# Editing a nanobody against a Polaribacter nucleotidyltransferase family protein

Target sequence: MSKIAIVILAAGKSQRMGFAKQIIKINNEPLLKITLDKIESISDDTYCVLGANKDLILEEIHFNNTVVIDNLNYEKGLSSSISTCIEFFEKKNLNYDGVLFVLGDQPAIENEYFSSIINTFNEHKTKIIATNYDGKAGVPALFPKSFFKELKIIKGDKGAREILKNKPKSIIFESFKTNLVDIDTRKDLIDYNK

Starting nanobody (VHH) sequence: QVQLQESGGGLEQAGDSLRLSCAASGLIFGVLATGWFRQAPGKEREFVAYIFSYGGDTYYTNSVKGRFTISRDNAKNTVYLQMNSLKPEDTAVYYCARILSEGARLGDDDDDYWGQGTQVTVSS

The predicted pose of the binder on its target:
């Protein structure tokens, strides 16, 4: 069985929202905590990359066994959180077979989806297992260790998207359904989930 | 490409009510929150109200709490801002937005969706 780290990317600086989105309450739970609880339910190898709002988040959210990684370079965009994470693994001599990146602001994605990505990776250990956004590969995505060197050097605010866009033969789309669409109507949800 | 269209702006007197509407022309993936922002002359754009896609929780900037209500009609893909007890300081261009989660920002032009704005003017 592969040893997988699950890493929440949550270092963002709250662009246009005017407040720290990670701690806004949804059904009386901080937004980030919803995802945190889900990953902690399926693994002990859990990490959260914090940055701009770290002190506020630590006041509001208890990180049980999840290790907090401090990204001092969060101003350089989402890619800096990914590279900081890989550098942290190297510095601490943590030898994972892959890393599953998830975002702290997608609370509708259920823990079964994360488990399914890991299971798909165990069947295809040289492939990136990516989320399908209407034909485009995105996060959540599980990267094999063979991609860690590339993950360290990515740039910009799109995170690992350049690797996902440029390596289509290295990608398997996760087939387990999850909610990526604003469910404003029942018709739209039915059409999406077919 | 999906577009947002605001309507309902205008000139009102202090104490009056006004309802803004914002319709989206199609389906938008990965919306974290739908909201209203405003920008008064010489000031930075500020959020007014949000409604979150997951859970439906609403949030308001302090100056509008108790006076403004955000709501959504999912069948019409439309969000509303009911503005009661208008004050001269509510005068601004009002923008609706669909704020994307980080996971939905996949392409070079995958950014939040903004309307072109509608003017609200409140005279004393």
């Amino acid at each position: 069985m592969s040893k997988i780290a699950i890493v929440i990317l949550a270092a963002g600086k709250s662009q246009r929202m005017g407040f720290a989105k990670q701690i806004i309450k949804i059904n009386n739970e901080p937004l980030l905590k919803i995802t945190l609880d889900k990953i902690e339910s399926i693994s002990d190898d859990t990490y959260c990359v914090l940055g701009a709002n770290k002190d506020l988040i630590l006041e509001e959210i208890h990180f049980n066994n999840t290790v907090v990684i401090d990204n001092l370079n969060y101003e350089k965009g989402l890619s800096s959180s990914i590279s900081t994470c890989i550098e942290f693994f190297e510095k601490k001599n943590l030898n994972y077979d892959g890393v599953l990146f998830v975002l702290g602001d997608q609370p509708a994605i259920e823990n079964e989806y994360f488990s399914s990505i890991i299971n798909t990776f165990n069947e295809h250990k040289t492939k990136i297992i990516a989320t399908n956004y209407d034909g485009k590969a995105g996060v959540p995505a599980l990267f094999p260790k063979s991609f860690f060197k590339e993950l360290k050097i990515i740039k910009g605010d799109k995170g690992a998207r350049e690797i996902l866009k440029n390596k289509p033969k290295s990608i398997i789309f996760e087939s387990f359904k999850t909610n990526l669409v604003d469910i404003d109507t029942r018709k739209d949800l039915i059409d999406y989930n077919k | 490409q999906v577009q947002l269209q605001e309507s309902g702006g205008g000139l009102e007197q202090a104490g009056d009510s006004l309802r803004l509407s914002c319709a989206a022309s199609g389906l938008i993936f990965g919306v974290l929150a739908t909201g209203w922002f405003r920008q008064a002359p010489g000031k930075e754009r500020e959020f007014v109200a949000y409604i979150f896609s997951y859970g439906g929780d609403t949030y308001y900037t302090n100056s509008v709490k108790g006076r403004f209500t955000i709501s959504r009609d999912n069948a019409k893909n439309t969000v509303y801002l009911q503005m009661n007890s208008l004050k001269p300081e509510d005068t601004a261009v009002y923008y609706c937005a669909r704020i994307l989660s980080e996971g939905a920002r996949l392409g070079d032009d995958d950014d939040d969706y903004w309307g072109q704005g509608t003017q609200v003017t409140v005279s004393s």

The target, a nucleotidyltransferase family protein from Polaribacter, may be shown here as a single domain. The nanobody's three binding loops cover a mixed surface on it. CDR1 lies along target residues Leu180 to Asp182, CDR2 rests on the hydrophobic Met17, Phe19, Ile24 and Ile26, and CDR3 reaches Arg16, Lys21, Tyr133 and Lys136.

All structures and outcomes here come from computation, and none has been measured in a laboratory. Residues are numbered sequentially along each chain, with no antibody numbering scheme. Every edit is to the binder, and each mutant is compared with the parent sequence, meaning the best design up to that point.

## 1. What happens with F29H and Y50W?

The mutant underperforms in silico and has no reliable pose. In the parent sequence, Phe29 of CDR1 touches the target's Asp134, Leu180, Val181 and Tyr192. Tyr50 of CDR2 rests on target Met17 and Phe19, hydrogen bonding to the Met17 backbone. Histidine is more polar than phenylalanine, and tryptophan lacks tyrosine's hydroxyl, so either edit could be responsible.

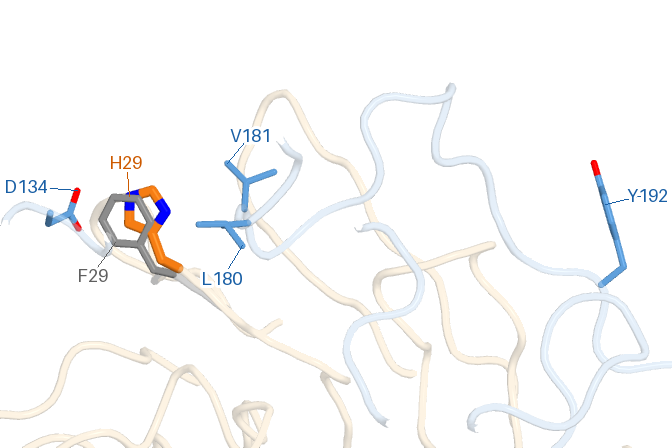
F29H near target Asp134, Leu180, Val181 and Tyr192, with the old side chain gray, the new one orange and target residues blue. In every panel, a dashed line is a polar contact in that particular model; a bond that most other predictions lack is treated as absent in the text.

## 2. How does the design respond to F52G and L106S?

It is expected to be a much weaker binder. Phe52 in CDR2 covers the target's Met17, Ile24 and Ile26, while Leu106 in CDR3 lies against target Tyr133, Lys136 and Gly138. Glycine and serine probably strip hydrophobic packing from both loops at once, and no dependable pose emerges.

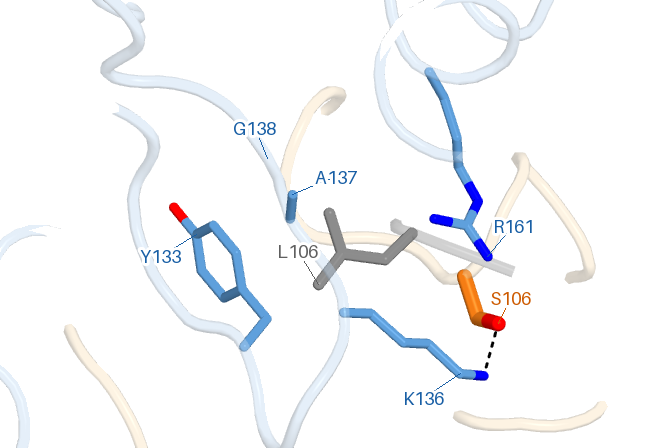
L106S beside target Tyr133, Lys136, Ala137, Gly138 and Arg161.

## 3. What comes of pairing F29S with V31I?

This pair underperforms badly in silico. Serine removes the ring that meets target Leu180 and Val181, and isoleucine enlarges the CDR1 side chain resting on target Asp182. Lost packing and crowding are both plausible, but the mutant's placement is too uncertain to tell.

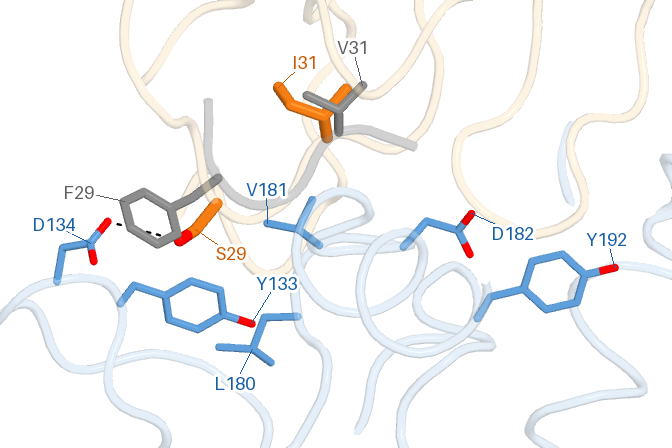
F29S and V31I with target Tyr133, Asp134, Leu180, Val181, Asp182 and Tyr192.

## 4. What do L32E and L106F do?

A far weaker binder is predicted, with no trustworthy pose. Leu32 in CDR1 sits against the target's Met17 and Asp105, so glutamate would bring a negative charge beside a greasy side chain and another acid. Phenylalanine keeps binder position 106 hydrophobic but changes its size and shape. Their effects cannot be separated.

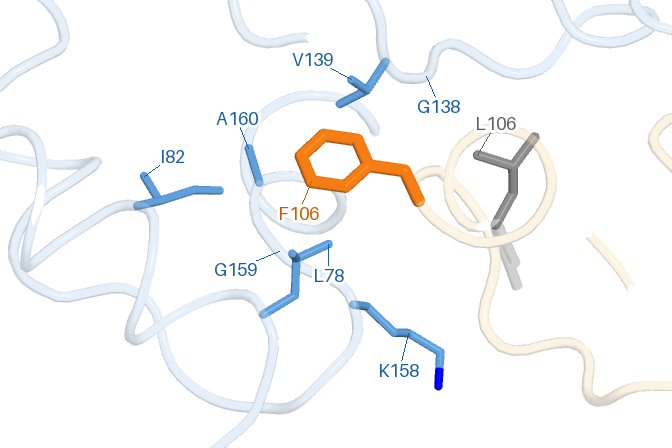
L106F laid onto the parent sequence's pose, near target Leu78, Ile82, Val139 and Ala160.

## 5. How do G55N, Y59I and D108S fare together?

The mutant is expected to be a weaker binder, and its position on the target is unresolved. Gly55 of CDR2 only grazes target Ile26 and Asn27, as Asp108 of CDR3 does target Lys158 and Arg161. Binder Tyr59 does more, touching target Ile24 and hydrogen bonding to the Lys25 backbone. Isoleucine's side chain cannot make that bond, though all three edits remain suspects.

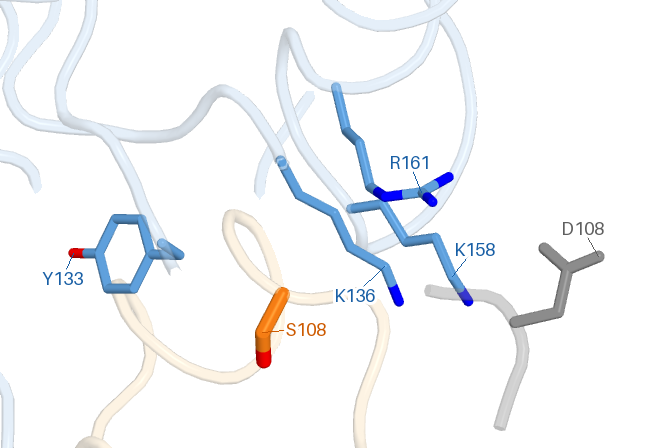
D108S laid onto the parent sequence's pose, near target Tyr133, Lys136, Lys158 and Arg161.

## 6. What does F29L do on its own?

The mutant performs about the same in silico, and the parent sequence stays. Of the phenylalanine's four target partners, leucine keeps only Val181, and binder Val31 loses touch with target Asp182. Those losses cost little, which suggests that a hydrophobic side chain can serve here without being aromatic.

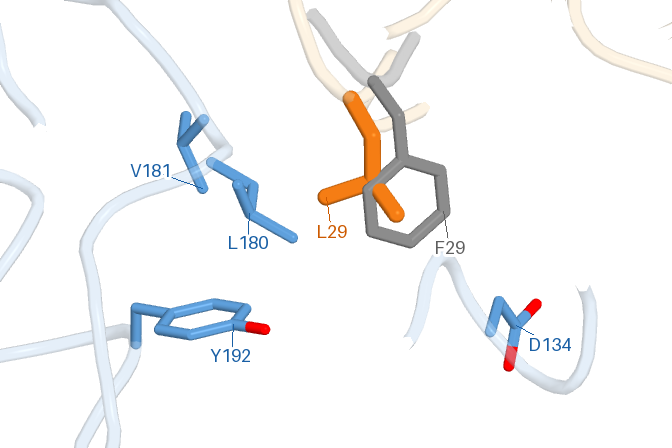
F29L with target Asp134, Leu180, Val181 and Tyr192.

## 7. What is the effect of G30L?

The mutant outperforms in silico and becomes the parent sequence. Gly30 in CDR1 offers only a backbone hydrogen bond to target Leu180. Leucine keeps that bond and adds packing against the target's Gln106, Tyr133 and Leu180, probably filling space that glycine leaves empty. Binder Phe29 also gains target Tyr133, and framework Asn77 reaches target Asp184.

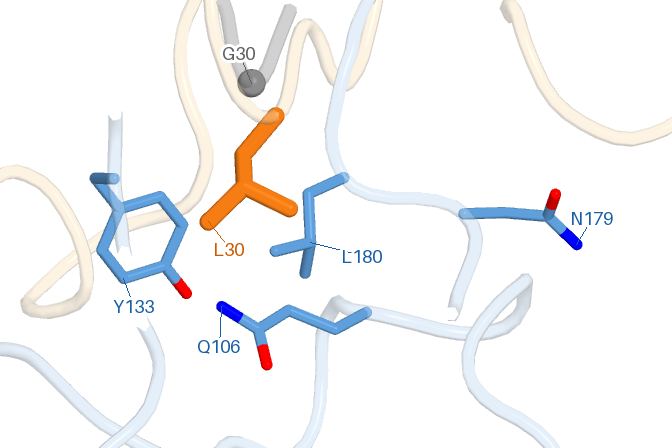
G30L among target Gln106, Tyr133, Asn179 and Leu180.

## 8. What follows from R98F and R105Y?

A stronger binder is expected, and both CDR3 edits are carried forward. Arg98 gives up salt bridges to target Asp182 and Asp184, while its replacement, phenylalanine, rests on target Ile183. Binder Arg105 lies near the like-charged target Arg16, whereas tyrosine settles against target Tyr133 and Lys136. CDR1 changes too, with Gly26 gaining a backbone bond to target Thr185. New packing and relief from repulsion may together outweigh the lost salt bridges.

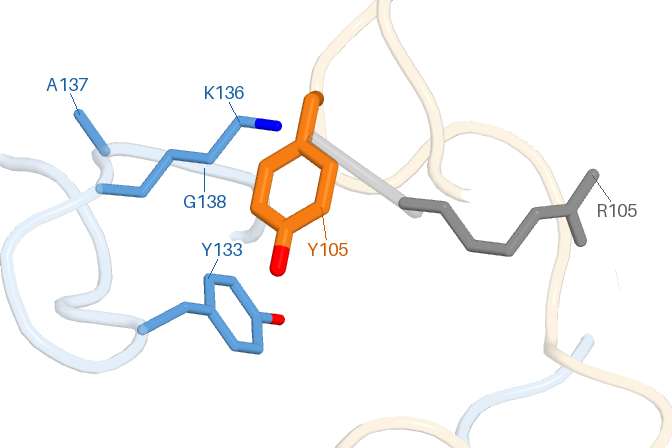
R105Y, with the old binder laid onto the new pose, near target Tyr133, Lys136, Ala137 and Gly138.

## 9. Where do L27R, I28A and T34M take the design?

This CDR1 mutant outperforms the parent sequence in silico and replaces it. Leu27 lies against the target's Asp134, Val181, Asp184 and Arg186. Arginine keeps the Val181 contact and forms salt bridges with both aspartates, a likely better match for these acidic surroundings. Ala28 loses isoleucine's packing on target Ile183 but retains the backbone bonds to Asp182 and Ile183, and binder Val2 now touches that isoleucine. Binder position 34 has no steady target contact before or after. No edit can claim the gain alone.

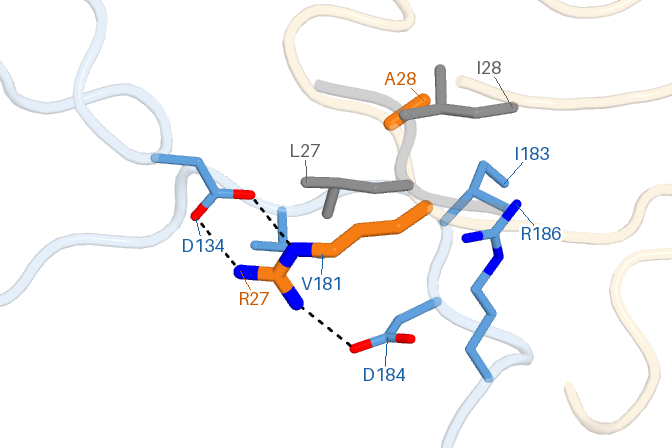
L27R and I28A with target Asp134, Val181, Ile183, Asp184 and Arg186.

## 10. What happens when L30Y joins E102V?

The result is expected to be a much weaker binder. In CDR1, Tyr30 reaches further than leucine, hydrogen bonding to the backbone of target Gln106 and Ala108 and touching Pro107 and Ile109. In CDR3, valine forfeits Glu102's salt bridges to target Arg16 and Lys21. Losing that charge pairing may be the larger effect, although the tyrosine could also be too bulky despite its added contacts.

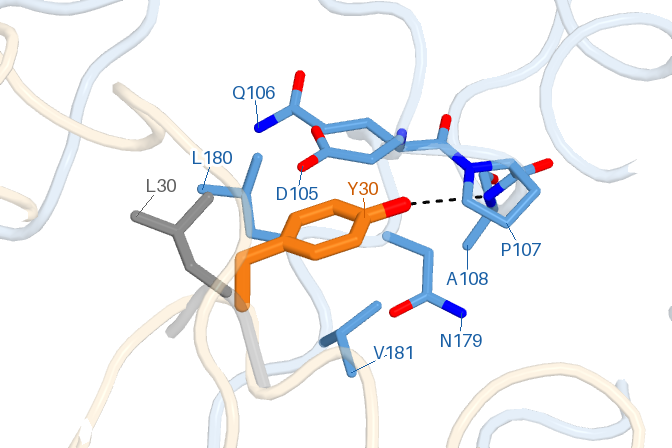
L30Y near target Asp105 to Ala108 and Asn179 to Val181.

## 11. How does the interface take A28W and Y59W?

In silico, the mutant underperforms by a wide margin. Trp28 gains packing on target Ile183 but loses the backbone bond to Asp182, and binder Val2 loses its Ile183 contact. Trp59 meets target Phe19, giving up tyrosine's contact with Ile24 and its bond to the Lys25 backbone. Either large ring may disturb its loop's fit.

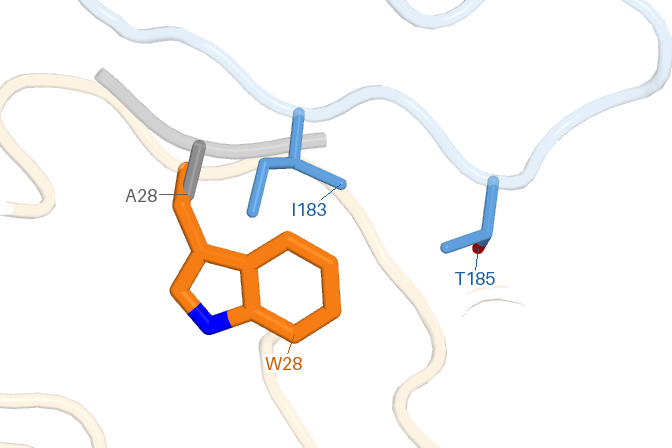
A28W beside target Ile183 and Thr185.

## 12. What does Y105E change?

It gives a mutant that is expected to be a weaker binder. Glutamate still touches target Lys136 and forms a salt bridge with Arg161, but the packing against Tyr133 disappears. Binder Asp108 also loses its salt bridge and backbone bond to target Lys136. The aromatic ring seems worth more than the new charge pair, perhaps because it helps position this part of CDR3.

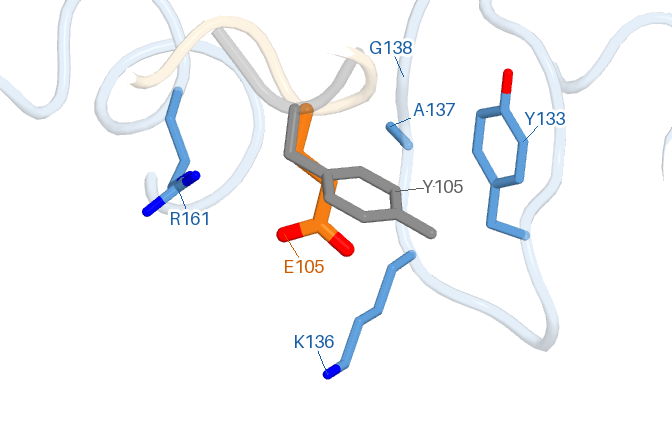
Y105E with target Tyr133, Lys136, Ala137, Gly138 and Arg161.

## 13. What is the outcome of F29M, V31S and Y50H?

The mutant underperforms severely in silico and cannot be placed with confidence. Phe29 in the parent sequence touches target Tyr133, Asp134, Leu180 and Val181, and Val31 rests on target Asp182. Tyr50 covers target Met17 and Phe19 and bonds to the backbone of Arg16 and Met17. Flexible methionine, polar serine and shorter histidine could each loosen these contacts.

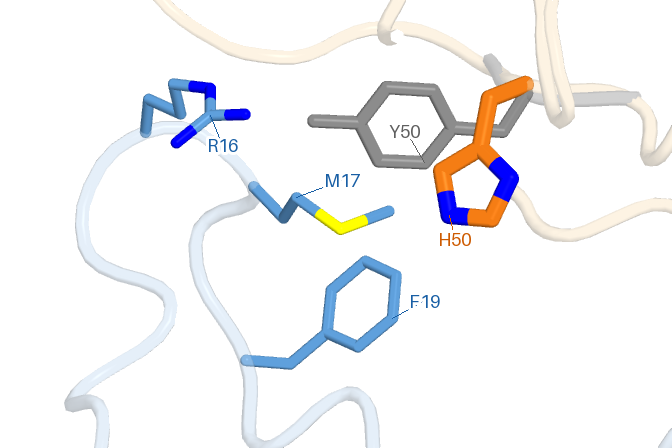
Y50H laid onto the parent sequence's pose, near target Arg16, Met17 and Phe19.

## 14. How does L106K perform?

The prediction is for a weaker binder. In the current parent sequence, Leu106 of CDR3 occupies a hydrophobic pocket formed by the target's Leu78, Val139, Phe143, Ala160 and Leu164. Lysine makes no lasting target contact, and binder Glu102 stops packing against target Arg16. Burying a charge is costly, which probably keeps lysine out of the pocket.

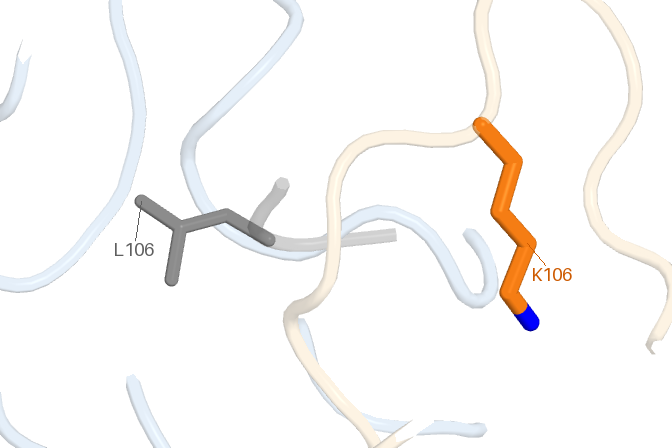
L106K, with the old binder laid onto the new pose and no target residue near enough to draw.

## 15. What about A104S with L106M?

This CDR3 mutant heavily underperforms in silico. Ala104's backbone hydrogen bond to target Val139 is lost, and serine merely brushes target Arg161. Methionine, although hydrophobic, lies against target Tyr133 instead of filling the pocket. The pocket may need leucine's branched shape, or the serine may shift the loop.

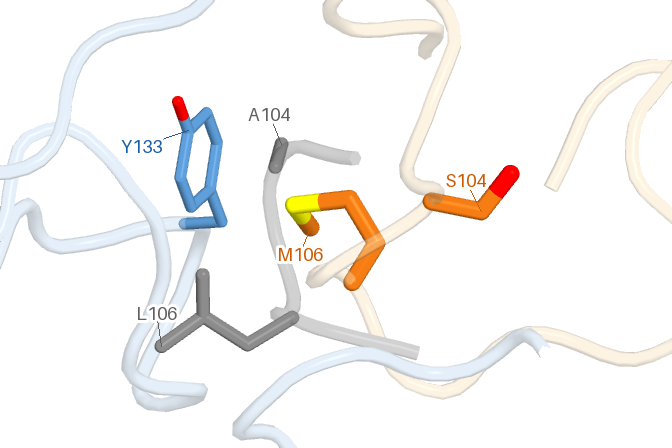
L106M and A104S, with the old binder laid onto the new pose, near target Tyr133.

## 16. What results from G55T and L100F?

The mutant is expected to be a far weaker binder. In CDR2, Thr55 packs against target Ile26, which glycine hardly reaches. In CDR3, the backbone bond at position 100 moves from target Arg16 to Lys21. Binder Leu32 loses its packing on target Met17, and Tyr50 loses its bond to that residue's backbone. Added bulk at either position may unsettle the fit around Met17.

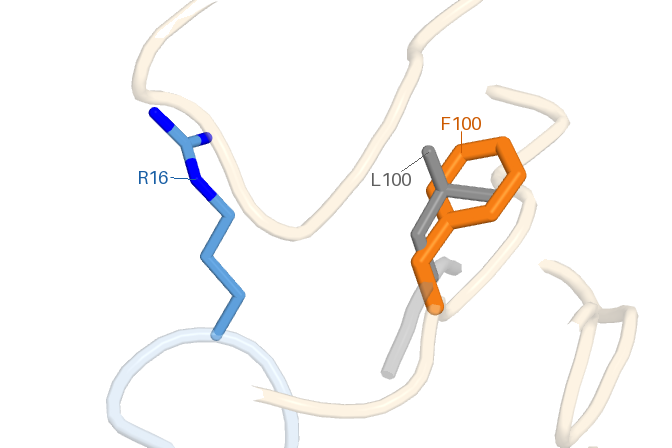
L100F beside target Arg16.

## What this target wants from a binder

The best design overall is the mutant from trial 9, carrying L27R, I28A, G30L, T34M, R98F and R105Y. It far outperforms the starting sequence in silico, and its interface is modelled with confidence.

Final sequence: QVQLQESGGGLEQAGDSLRLSCAASGRAFLVLAMGWFRQAPGKEREFVAYIFSYGGDTYYTNSVKGRFTISRDNAKNTVYLQMNSLKPEDTAVYYCAFILSEGAYLGDDDDDYWGQGTQVTVSS

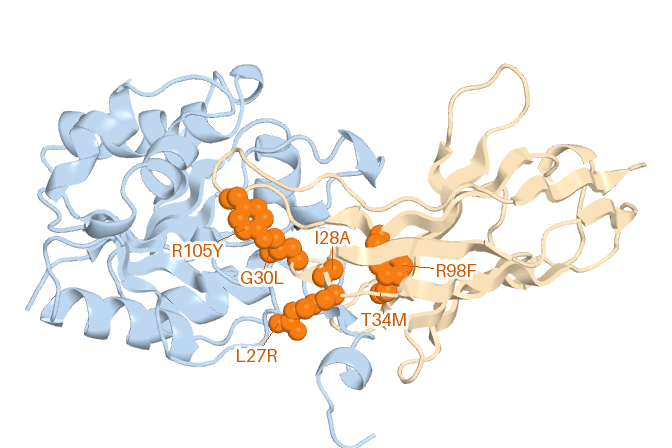
The final complex, with the target pale blue, the binder pale orange and side chains that differ from the start as orange spheres.

In CDR1, the predictions favor backbone hydrogen bonds along target Asp182 to Thr185, with hydrophobic side chains at binder positions 29 and 30. Arg27, between target Asp134 and Asp184, and a small residue at binder position 28 are favored as part of a group of edits. CDR2 keeps its aromatic Tyr50, Phe52, Tyr54 and Tyr59 across the target patch that includes Met17, Phe19, Ile24 and Ile26, though none is tested alone.

In CDR3, the clearest predicted preferences are Tyr105 against target Tyr133 and Leu106 in the pocket lined by target Leu78, Val139 and Phe143. The favored design also places Phe98 on target Ile183, Glu102 by target Arg16 and Lys21, and Asp108 by target Lys136.

The predictions argue against glutamate at binder position 105 and lysine at 106. Less directly, they disfavor stripping hydrophobic side chains from the interface or adding large rings where a loop already fits, since extra contacts can come at the expense of existing ones.